The target is the flagellar protein FliT from Paucidesulfovibrio, and the sequence used may represent one domain of it. The site is largely helical, a hydrophobic patch bordered by charged and polar side chains. The binder is a nanobody, numbered sequentially along its chain rather than by an antibody scheme. All structures and binding outcomes here are a model's in silico predictions, not measurements.

The target sequence is: MSSALELLEQATCTAQEEMRLLREGDLDGAAELARRREFLVAESWRLRDESVEKRMLEALQRLQDLHQGIVGEARRQREDVRQELQQLQGKRKRSVAYGSQRRHPGAGMPRFVNRMG

The starting nanobody is: QVQLQESGGGLVQAGGSLRLSCAASGTTFPPVYSGWYRQAPGKERELVASILDRGTTDYADSVKGRFTISRDNAKNTVYLQMNSLKPEDTAVYYCAVFAFRGGAFLLFDQYWGQGTQVTVSS

Modelled complex:
């Protein structure tokens, strides 16, 4: 198997694990796998080989489908975090209204960085 | 943005020839795949011919020997030379590419042109 095609198979496996981590709410882990997936695709394109062009196209089309699923799940996870922050912000507003020390908890802020464009 | 501009369609008598062109813009990289599709009234869109980045081509059985796909990488343009045209070749012809957008290797997608009419009269 050519190096380019092997890299796309690794990118496919990475995309599948990325989706699993997103569904579990591990946004930092998913973001790291997205960076790895991008590197793998870029390397595969640099090393592309005429003898496997059709198989590379098929793999890239599969990766496109996986990527669209990942984007959708990342959007759902971002919305869940936003709603959690709104709930925490409501609790803090009541606390501040009674003269409590103002706090800026970092909990609930999204850490996920998505390079979807 | 990736944009495709088709040209070269028109009306031609059976046995004639036409050359379609599809100029792509908005990609930093060559398309992974470029193809011509056609759709006749009341029919499904079908692949006519395709060409991959490194030059591998494919043709529908109905056009083999009559149509030739080619690409000019310097102009980022894909061509379809259509010879020995028949009335059954009458359709709207669409250019499609599968390409990376803006140098981002996670932003690859399928893009379509607006279509160009080819009419072959008997």
């Amino acid at each position: 198997m050519s190096s380019a095609l092997e890299l796309l198979e690794q990118a496919t496996c990475t995309a599948q694990e990325e989706m699993r981590l997103l569904r579990e709410g591990d946004l930092d882990g998913a973001a790291e796998l997205a960076r790895r997936r991008e590197f793998l695709v870029a390397e595969s394109w640099r090393l592309r080989d005429e003898s496997v062009e059709k198989r590379m196209l098929e793999a890239l089309q599969r990766l496109q489908d996986l990527h669209q699923g990942i984007v959708g799940e990342a959007r759902r996870q971002r919305e869940d975090v936003r709603q959690e922050l709104q709930q925490l912000q409501g609790k803090r507003k009541r606390s501040v209204a009674y003269g409590s020390q103002r706090r800026h908890p970092g909990a609930g802020m999204p850490r996920f960085v998505n390079r979807m464009g | 943005q990736v944009q495709l501009q088709e040209s070269g369609g028109g009306l031609v008598q059976a046995g004639g020839s036409l050359r379609l062109s599809c100029a792509a813009s908005g990609t930093t990289f060559p398309p992974v795949y470029s193809g011509w599709y056609r759709q006749a009234p009341g029919k499904e869109r079908e692949l006519v011919a395709s060409i991959l980045d490194r030059g591998t081509t494919d043709y529908a059985d109905s056009v083999k020997g009559r149509f030739t796909i080619s690409r000019d990488n310097a102009k980022n343009t894909v061509y379809l030379q259509m010879n020995s045209l028949k009335p059954e070749d009458t359709a709207v012809y669409y250019c499609a590419v599968f390409a990376f957008r803006g140098g981002a290797f996670l932003l690859f997608d399928q893009y379509w042109g607006q279509g160009t009419q080819v009419t072959v009269s008997s």

At the outset, the binder's CDR1 and CDR3 cover target V41, W45, L57 and L60, while CDR2 meets the charged target residues R48, E50, E53 and K54. Each mutant is made from, and compared with, the working design, the best one found up to that point.

The first mutation, V32->A, replaces a CDR1 valine that rests against target W45 and L60. Predicted binding is improved, and the mutant becomes the working design. The alanine keeps W45 but no longer reaches L60, and binder F108 gains a contact with target L57. A smaller side chain may let the neighboring loops settle more comfortably.

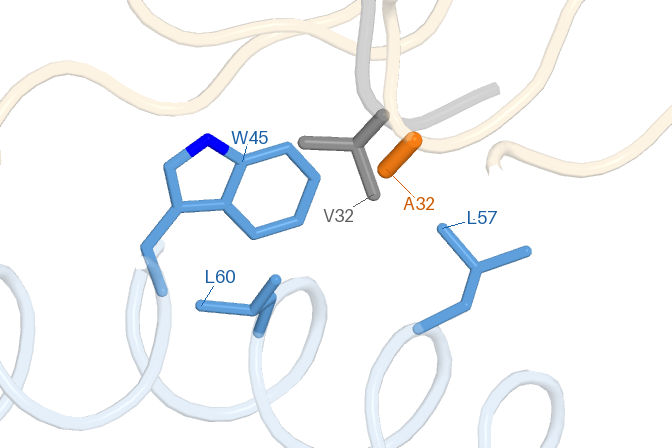
V32->A beside target W45, L57 and L60, with the old side chain gray, the new one orange and target residues blue. Dashes in these pictures mark polar contacts in a single prediction; the text goes by what most predictions agree on, which may be fewer bonds.

In CDR3, F100->W enlarges a ring that touches target V41, W45 and L60. This mutant is a poorer predicted binder. Tryptophan retains W45 and L60 but loses V41, and binder T56 trades its hydrogen bond to target E53 for one to E50. The larger ring probably fits the patch less well.

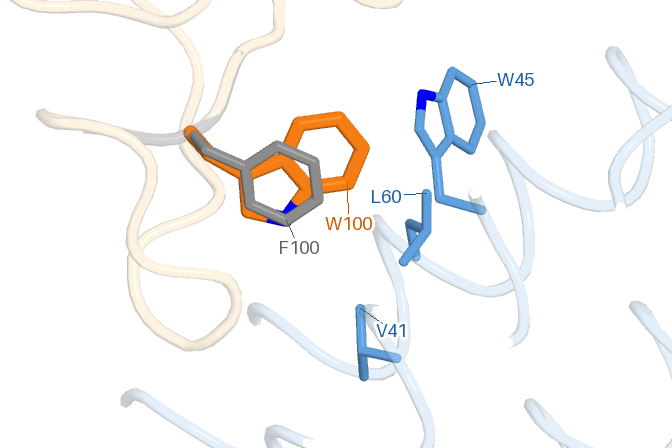
F100->W with target V41, W45 and L60, the old binder laid onto the new pose.

The mutation R54->N alters a CDR2 arginine that lies along target E50 and E53. It hydrogen-bonds to the backbone of target R48, despite their like charges, and to E53 through its own backbone. Predicted binding is greatly reduced. The model cannot place the mutant with confidence, so its contacts are unknown, but asparagine plausibly lacks the reach to span these residues.

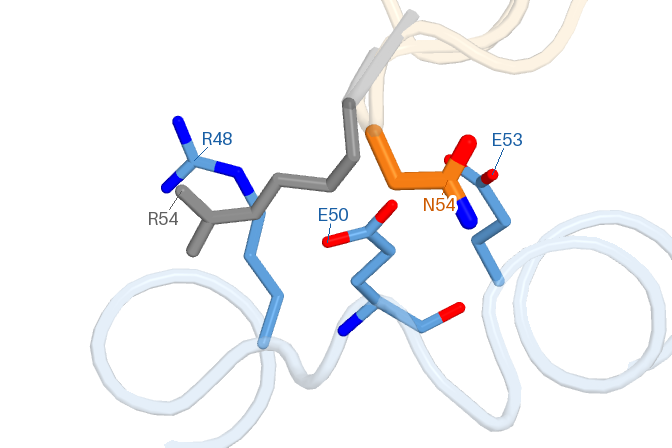
R54->N with target R48, E50 and E53, the mutant laid onto the earlier design's pose.

R54->V puts a branched hydrophobic residue in place of the same arginine, between target R48, E50 and E53. The change is computed to be strongly unfavorable. Again no reliable pose emerges, which suggests that a short side chain serves poorly here whether or not it is polar.

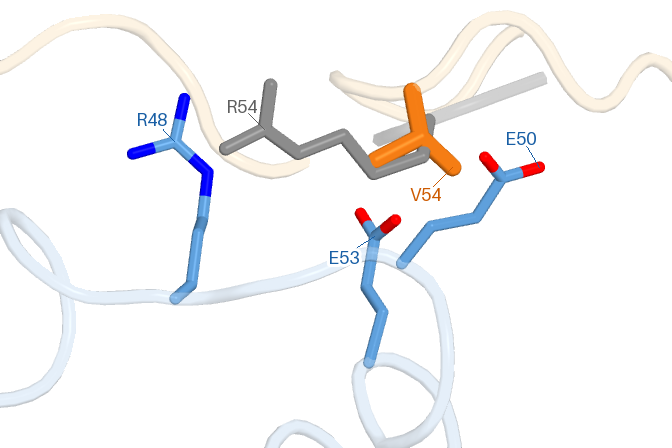
R54->V with target R48, E50 and E53.

A104->S adds a hydroxyl to a CDR3 residue that has no consistent contact with the target. The result is a better predicted binder, which takes over as the working design. The serine only grazes target E38, but the backbone of binder F105 now hydrogen-bonds to that glutamate, and binder F29 reaches target W45. A small polar residue may help position the loop beside the acidic side chain.

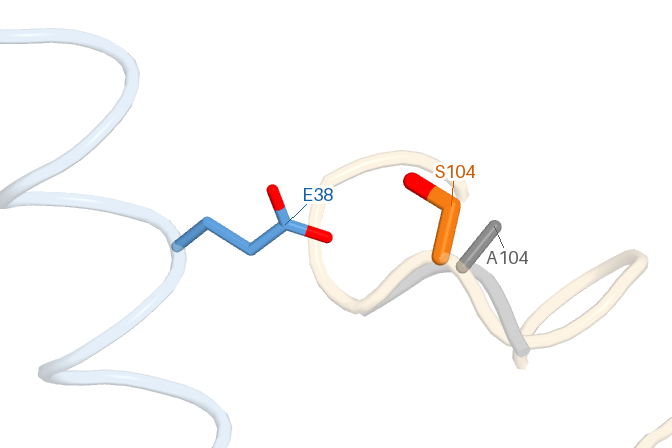
A104->S beside target E38.

The next mutant combines R54->W, L107->Y and F108->L. The arginine lies against target R48, E50 and E53, and in CDR3 the leucine touches target H67 while the phenylalanine covers L57, L60 and Q61. Predicted binding is reduced. In a shifted pose, W54 meets target D49, E50 and E53, Y107 only brushes H67, and L108 keeps just L60. The loss cannot be assigned to any one mutation from this mutant.

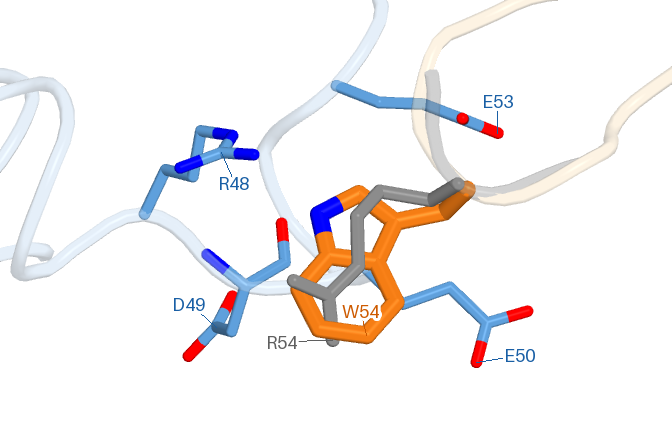
R54->W with target R48, D49, E50 and E53, the old binder laid onto the new pose.

F105->V removes a CDR3 ring that sits against target V41, A42 and W45, at a position whose backbone bonds to E38. This is a far poorer predicted binder. Valine touches E38, V41 and A42, but both the W45 contact and the hydrogen bond disappear. It is probably too short to stand in for the ring.

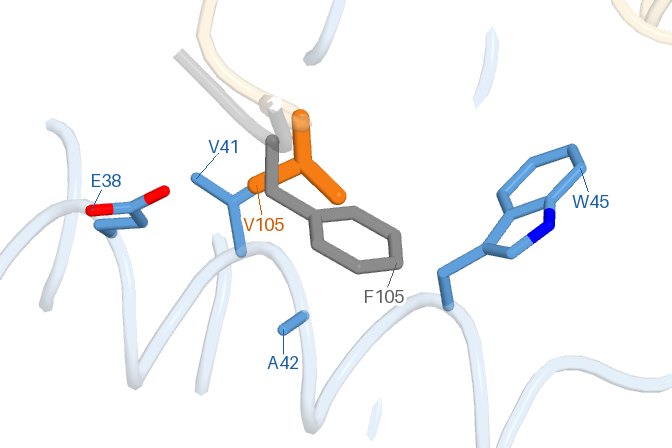
F105->V with target E38, V41, A42 and W45.

Next door, L106->M replaces a leucine in contact with target R37, E38 and H67. The mutation is computed to be unfavorable. Methionine keeps those partners and adds target A34, so the contacts do not explain the result, although its greater flexibility could carry a cost.

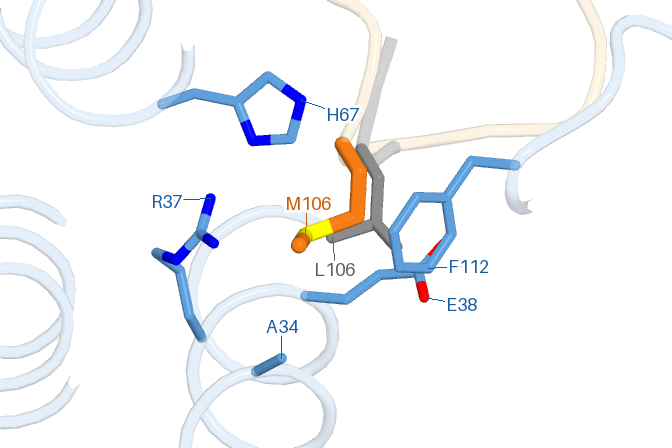
L106->M with target A34, R37, E38, H67 and F112, the old binder laid onto the new pose.

F108->L is then made alone, changing the ring that spans target L57, L60 and Q61. Predicted binding is reduced. Leucine reaches only L60, a residue that binder F100 loses and binder F98 gains. The broad aromatic face appears to cover this stretch of helix better.

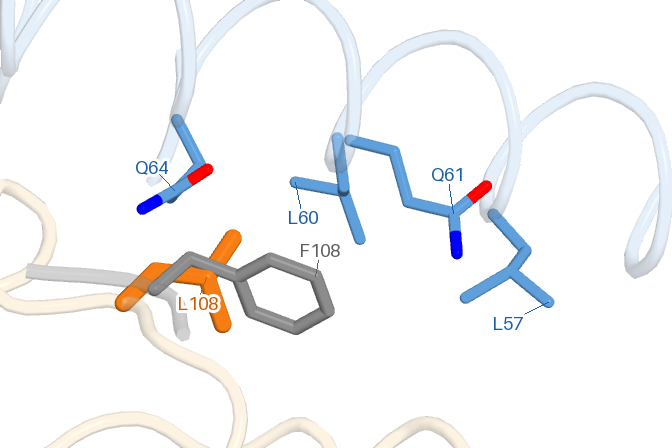
F108->L with target L57, L60, Q61 and Q64.

Another mutant carries Y33->W, G103->E and D109->T. The CDR1 tyrosine rests on target L57, while in CDR3 the glycine skims target E38 and the aspartate skims Q64 and Q68. Predicted binding is essentially unchanged, and the mutations are not carried forward. W33 keeps L57, and the other two residues stay at the margins. These positions may be tolerant, though opposing effects could also cancel.

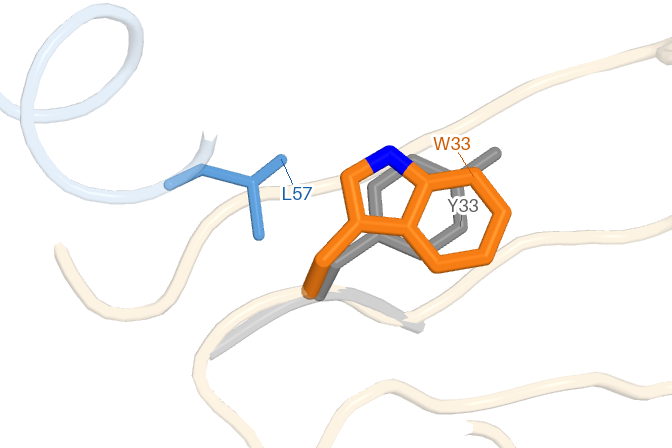
Y33->W beside target L57.

R54->Y, T56->S and F108->L are made together. The arginine contacts target R48, E50 and E53, the CDR2 threonine hydrogen-bonds to E53, and the phenylalanine covers target L57, L60 and Q61. The combination is computed to be unfavorable. Y54 lies along target R48, D49, E50 and E53 and bonds to the R48 backbone, S56 keeps the bond to E53, and L108 again holds only L60. Since F108->L is unfavorable alone, it may account for the loss. Both mutants with an aromatic residue at binder position 54 retain a pose, unlike those with asparagine or valine, which suggests that size matters there.

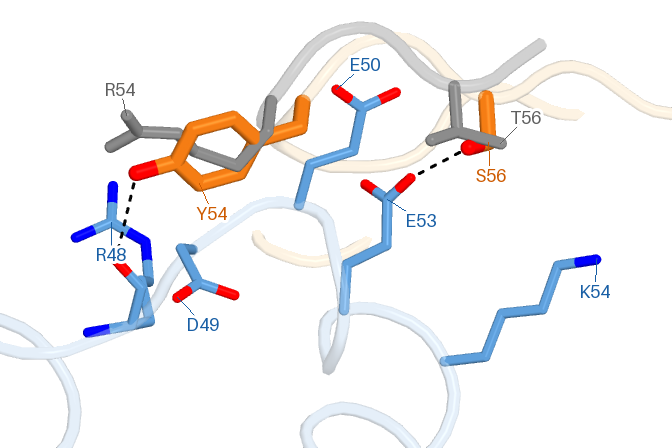
R54->Y and T56->S with target R48, D49, E50, E53 and K54.

F105->L places a leucine where the ring meets target V41, A42 and W45 and the backbone bonds to E38. Predicted binding is sharply reduced. The hydrogen bond survives, yet the side chain touches only A42. As valine also loses W45, the likely common cause is the missing ring rather than the backbone bond.

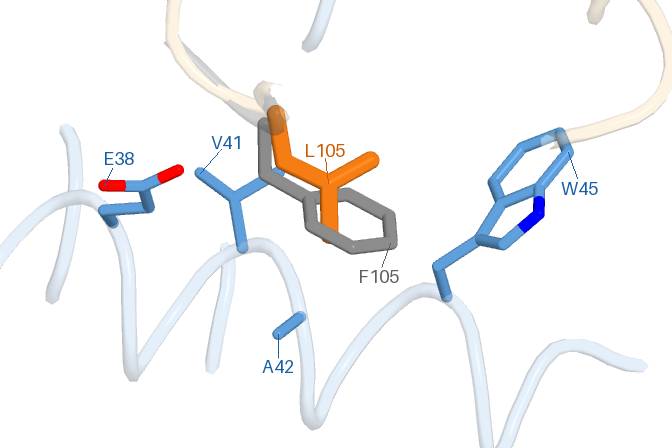
F105->L with target E38, V41, A42 and W45.

The mutations L52->Y, T56->S and F98->L come as a set. In CDR2, the leucine lies against target E53 and K54 and the threonine bonds to E53, while the CDR3 phenylalanine touches target L57 and Q61. Predicted binding is improved, and this mutant is the new working design. Y52 extends to L57, S56 bonds to E53 through both backbone and side chain, and L98 meets F112 in the target's C-terminal tail. The pose shifts, with binder F105 now lying against target R37, E38 and H67. Closer engagement of E53 and contact with the tail may both help, but no single mutation can be credited.

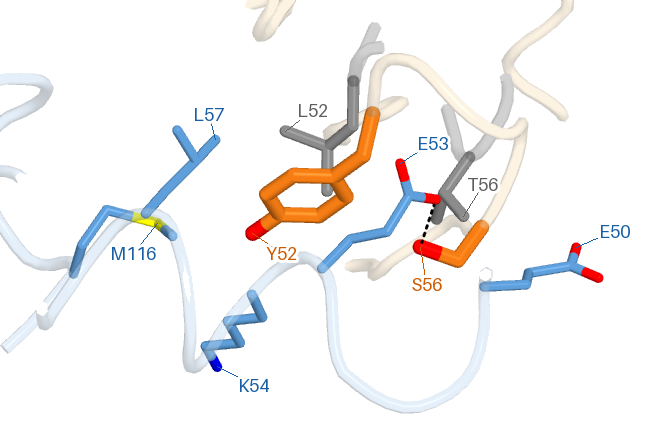
L52->Y and T56->S with target E50, E53, K54, L57 and M116.

Near the end of CDR3, Q110->L replaces a glutamine that hydrogen-bonds to the backbone of target V113. The mutant is a much poorer predicted binder. Leucine cannot make that bond and touches target M109 instead, while the pose moves and binder S56 loses its backbone bond to target E53. The amide probably helps hold the tail against the nanobody.

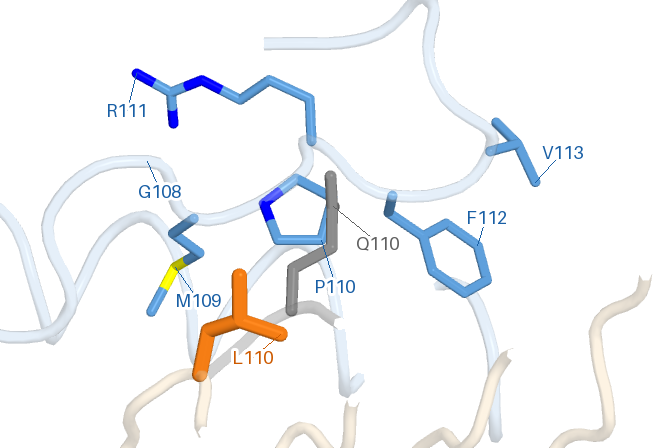
Q110->L with target G108, M109, P110, R111, F112 and V113.

A further mutant joins F105->G, D109->N and Q110->L. The phenylalanine contacts target R37, E38 and H67, the aspartate has no lasting partner, and the glutamine bonds to target V113. Together they are computed to be highly unfavorable. The pose changes, leaving G105 with a faint contact to E38 and L110 just brushing target Q61 and Q64. N109 gains a hydrogen bond to Q64, which apparently cannot offset the loss of the ring and the bond to the tail.

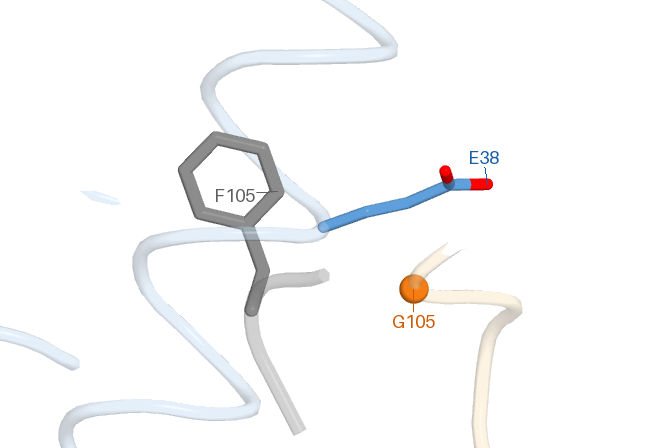
F105->G beside target E38, the old binder laid onto the new pose.

Made alone, F105->G strips away the side chain that lies against target R37, E38 and H67. Predicted binding is again greatly reduced. Glycine scarcely reaches target V41, binder S104 loses its hydrogen bond to E38, and binder L106 leaves target L60. The ring seems to support the surrounding loop as well as making its own contacts.

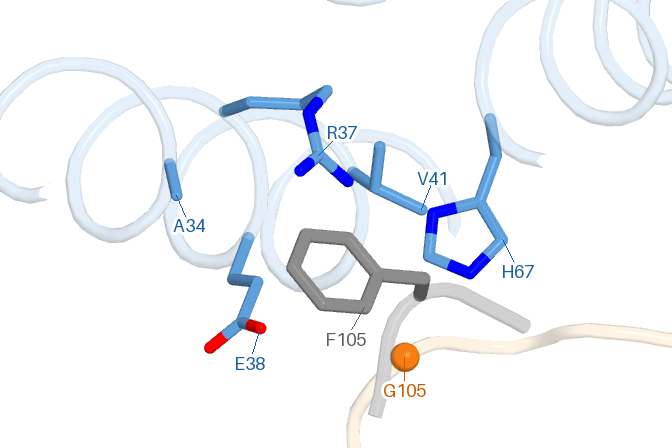
F105->G with target A34, R37, E38, V41 and H67.

In CDR2, G55->F adds a bulky side chain to a glycine whose backbone bonds to target E53. A poorer predicted binder results. The phenylalanine makes only slight contact with E53, and as the pose shifts, binder R54 and S56 also lose interactions with it. Glycine likely lets this turn wrap closely around the glutamate.

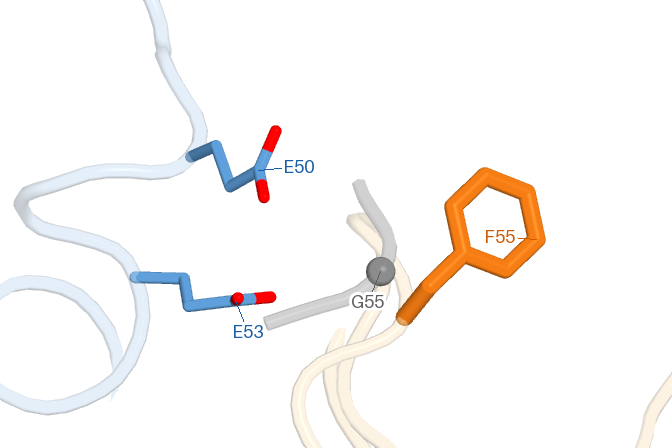
G55->F with target E50 and E53.

G102->S changes a CDR3 glycine that makes no steady contact with the target. The mutation is computed to be very unfavorable. Serine finds no partner either, but the pose changes: binder S104 lets go of target E38, and binder F105 moves from target R37 back to A42 and W45. The effect is presumably indirect, with the loop needing a backbone conformation that glycine adopts more easily.

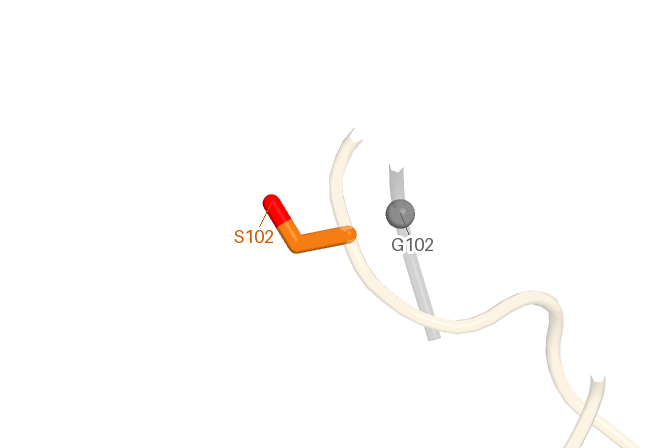
G102->S, with no target residue close enough to be drawn.

D53->E lengthens a CDR2 aspartate that touches target W45, forms a salt bridge with target R48 and bonds through its backbone to target E53, whose like charge is nearby. Predicted binding stays about the same, and the aspartate is retained. The binder's new glutamate reproduces all these interactions, so the charge may matter more than the exact length.

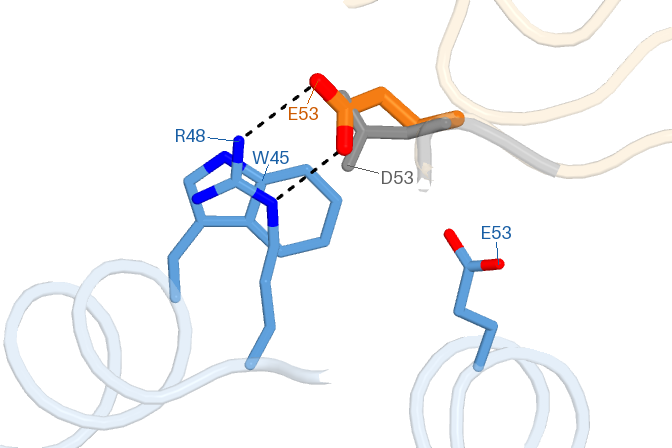
D53->E with target W45, R48 and E53.

The best design overall carries V32->A, L52->Y, T56->S, F98->L and A104->S. It is a far better predicted binder than the starting nanobody, and its interface is modelled with confidence.

Its sequence is: QVQLQESGGGLVQAGGSLRLSCAASGTTFPPAYSGWYRQAPGKERELVASIYDRGSTDYADSVKGRFTISRDNAKNTVYLQMNSLKPEDTAVYYCAVLAFRGGSFLLFDQYWGQGTQVTVSS

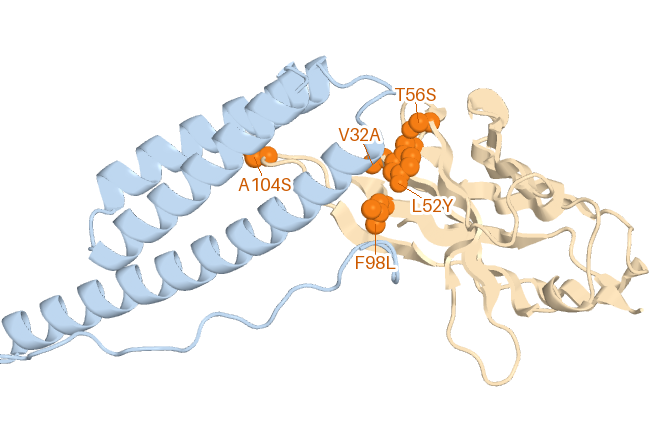
The final complex, with the target pale blue, the binder pale orange and the side chains that differ from the start as orange spheres.

For this target, the predictions favor a CDR3 that lays hydrophobic side chains along the helical surface. Binder F100 and L106 meet target W45, F108 covers target L60 and Q61, and F105 lies against target R37, E38 and H67. Phenylalanine is preferred to every alternative tried at positions 100, 105 and 108, most strongly at 105, and leucine is preferred to methionine at 106. Small residues suit the supporting positions, with alanine at 32, glycine at 102 and serine at 104, next to target E38.

At the charged edge, the predictions favor a CDR2 that surrounds target E53 with hydrogen bonds. It has an acid at 53 to pair with target R48, a long side chain such as arginine at 54, and glycine at 55. Y52, S56 and L98 are favored as a set, and the target's tail is met by binder Y33, L98 and the hydrogen-bonding amide of Q110. The changes to avoid, by these predictions, are shortening residue 54, removing the rings at 105 or 108, enlarging the ring at 100, adding side chains at 55 or 102, and replacing the amide at 110 with a hydrophobic group.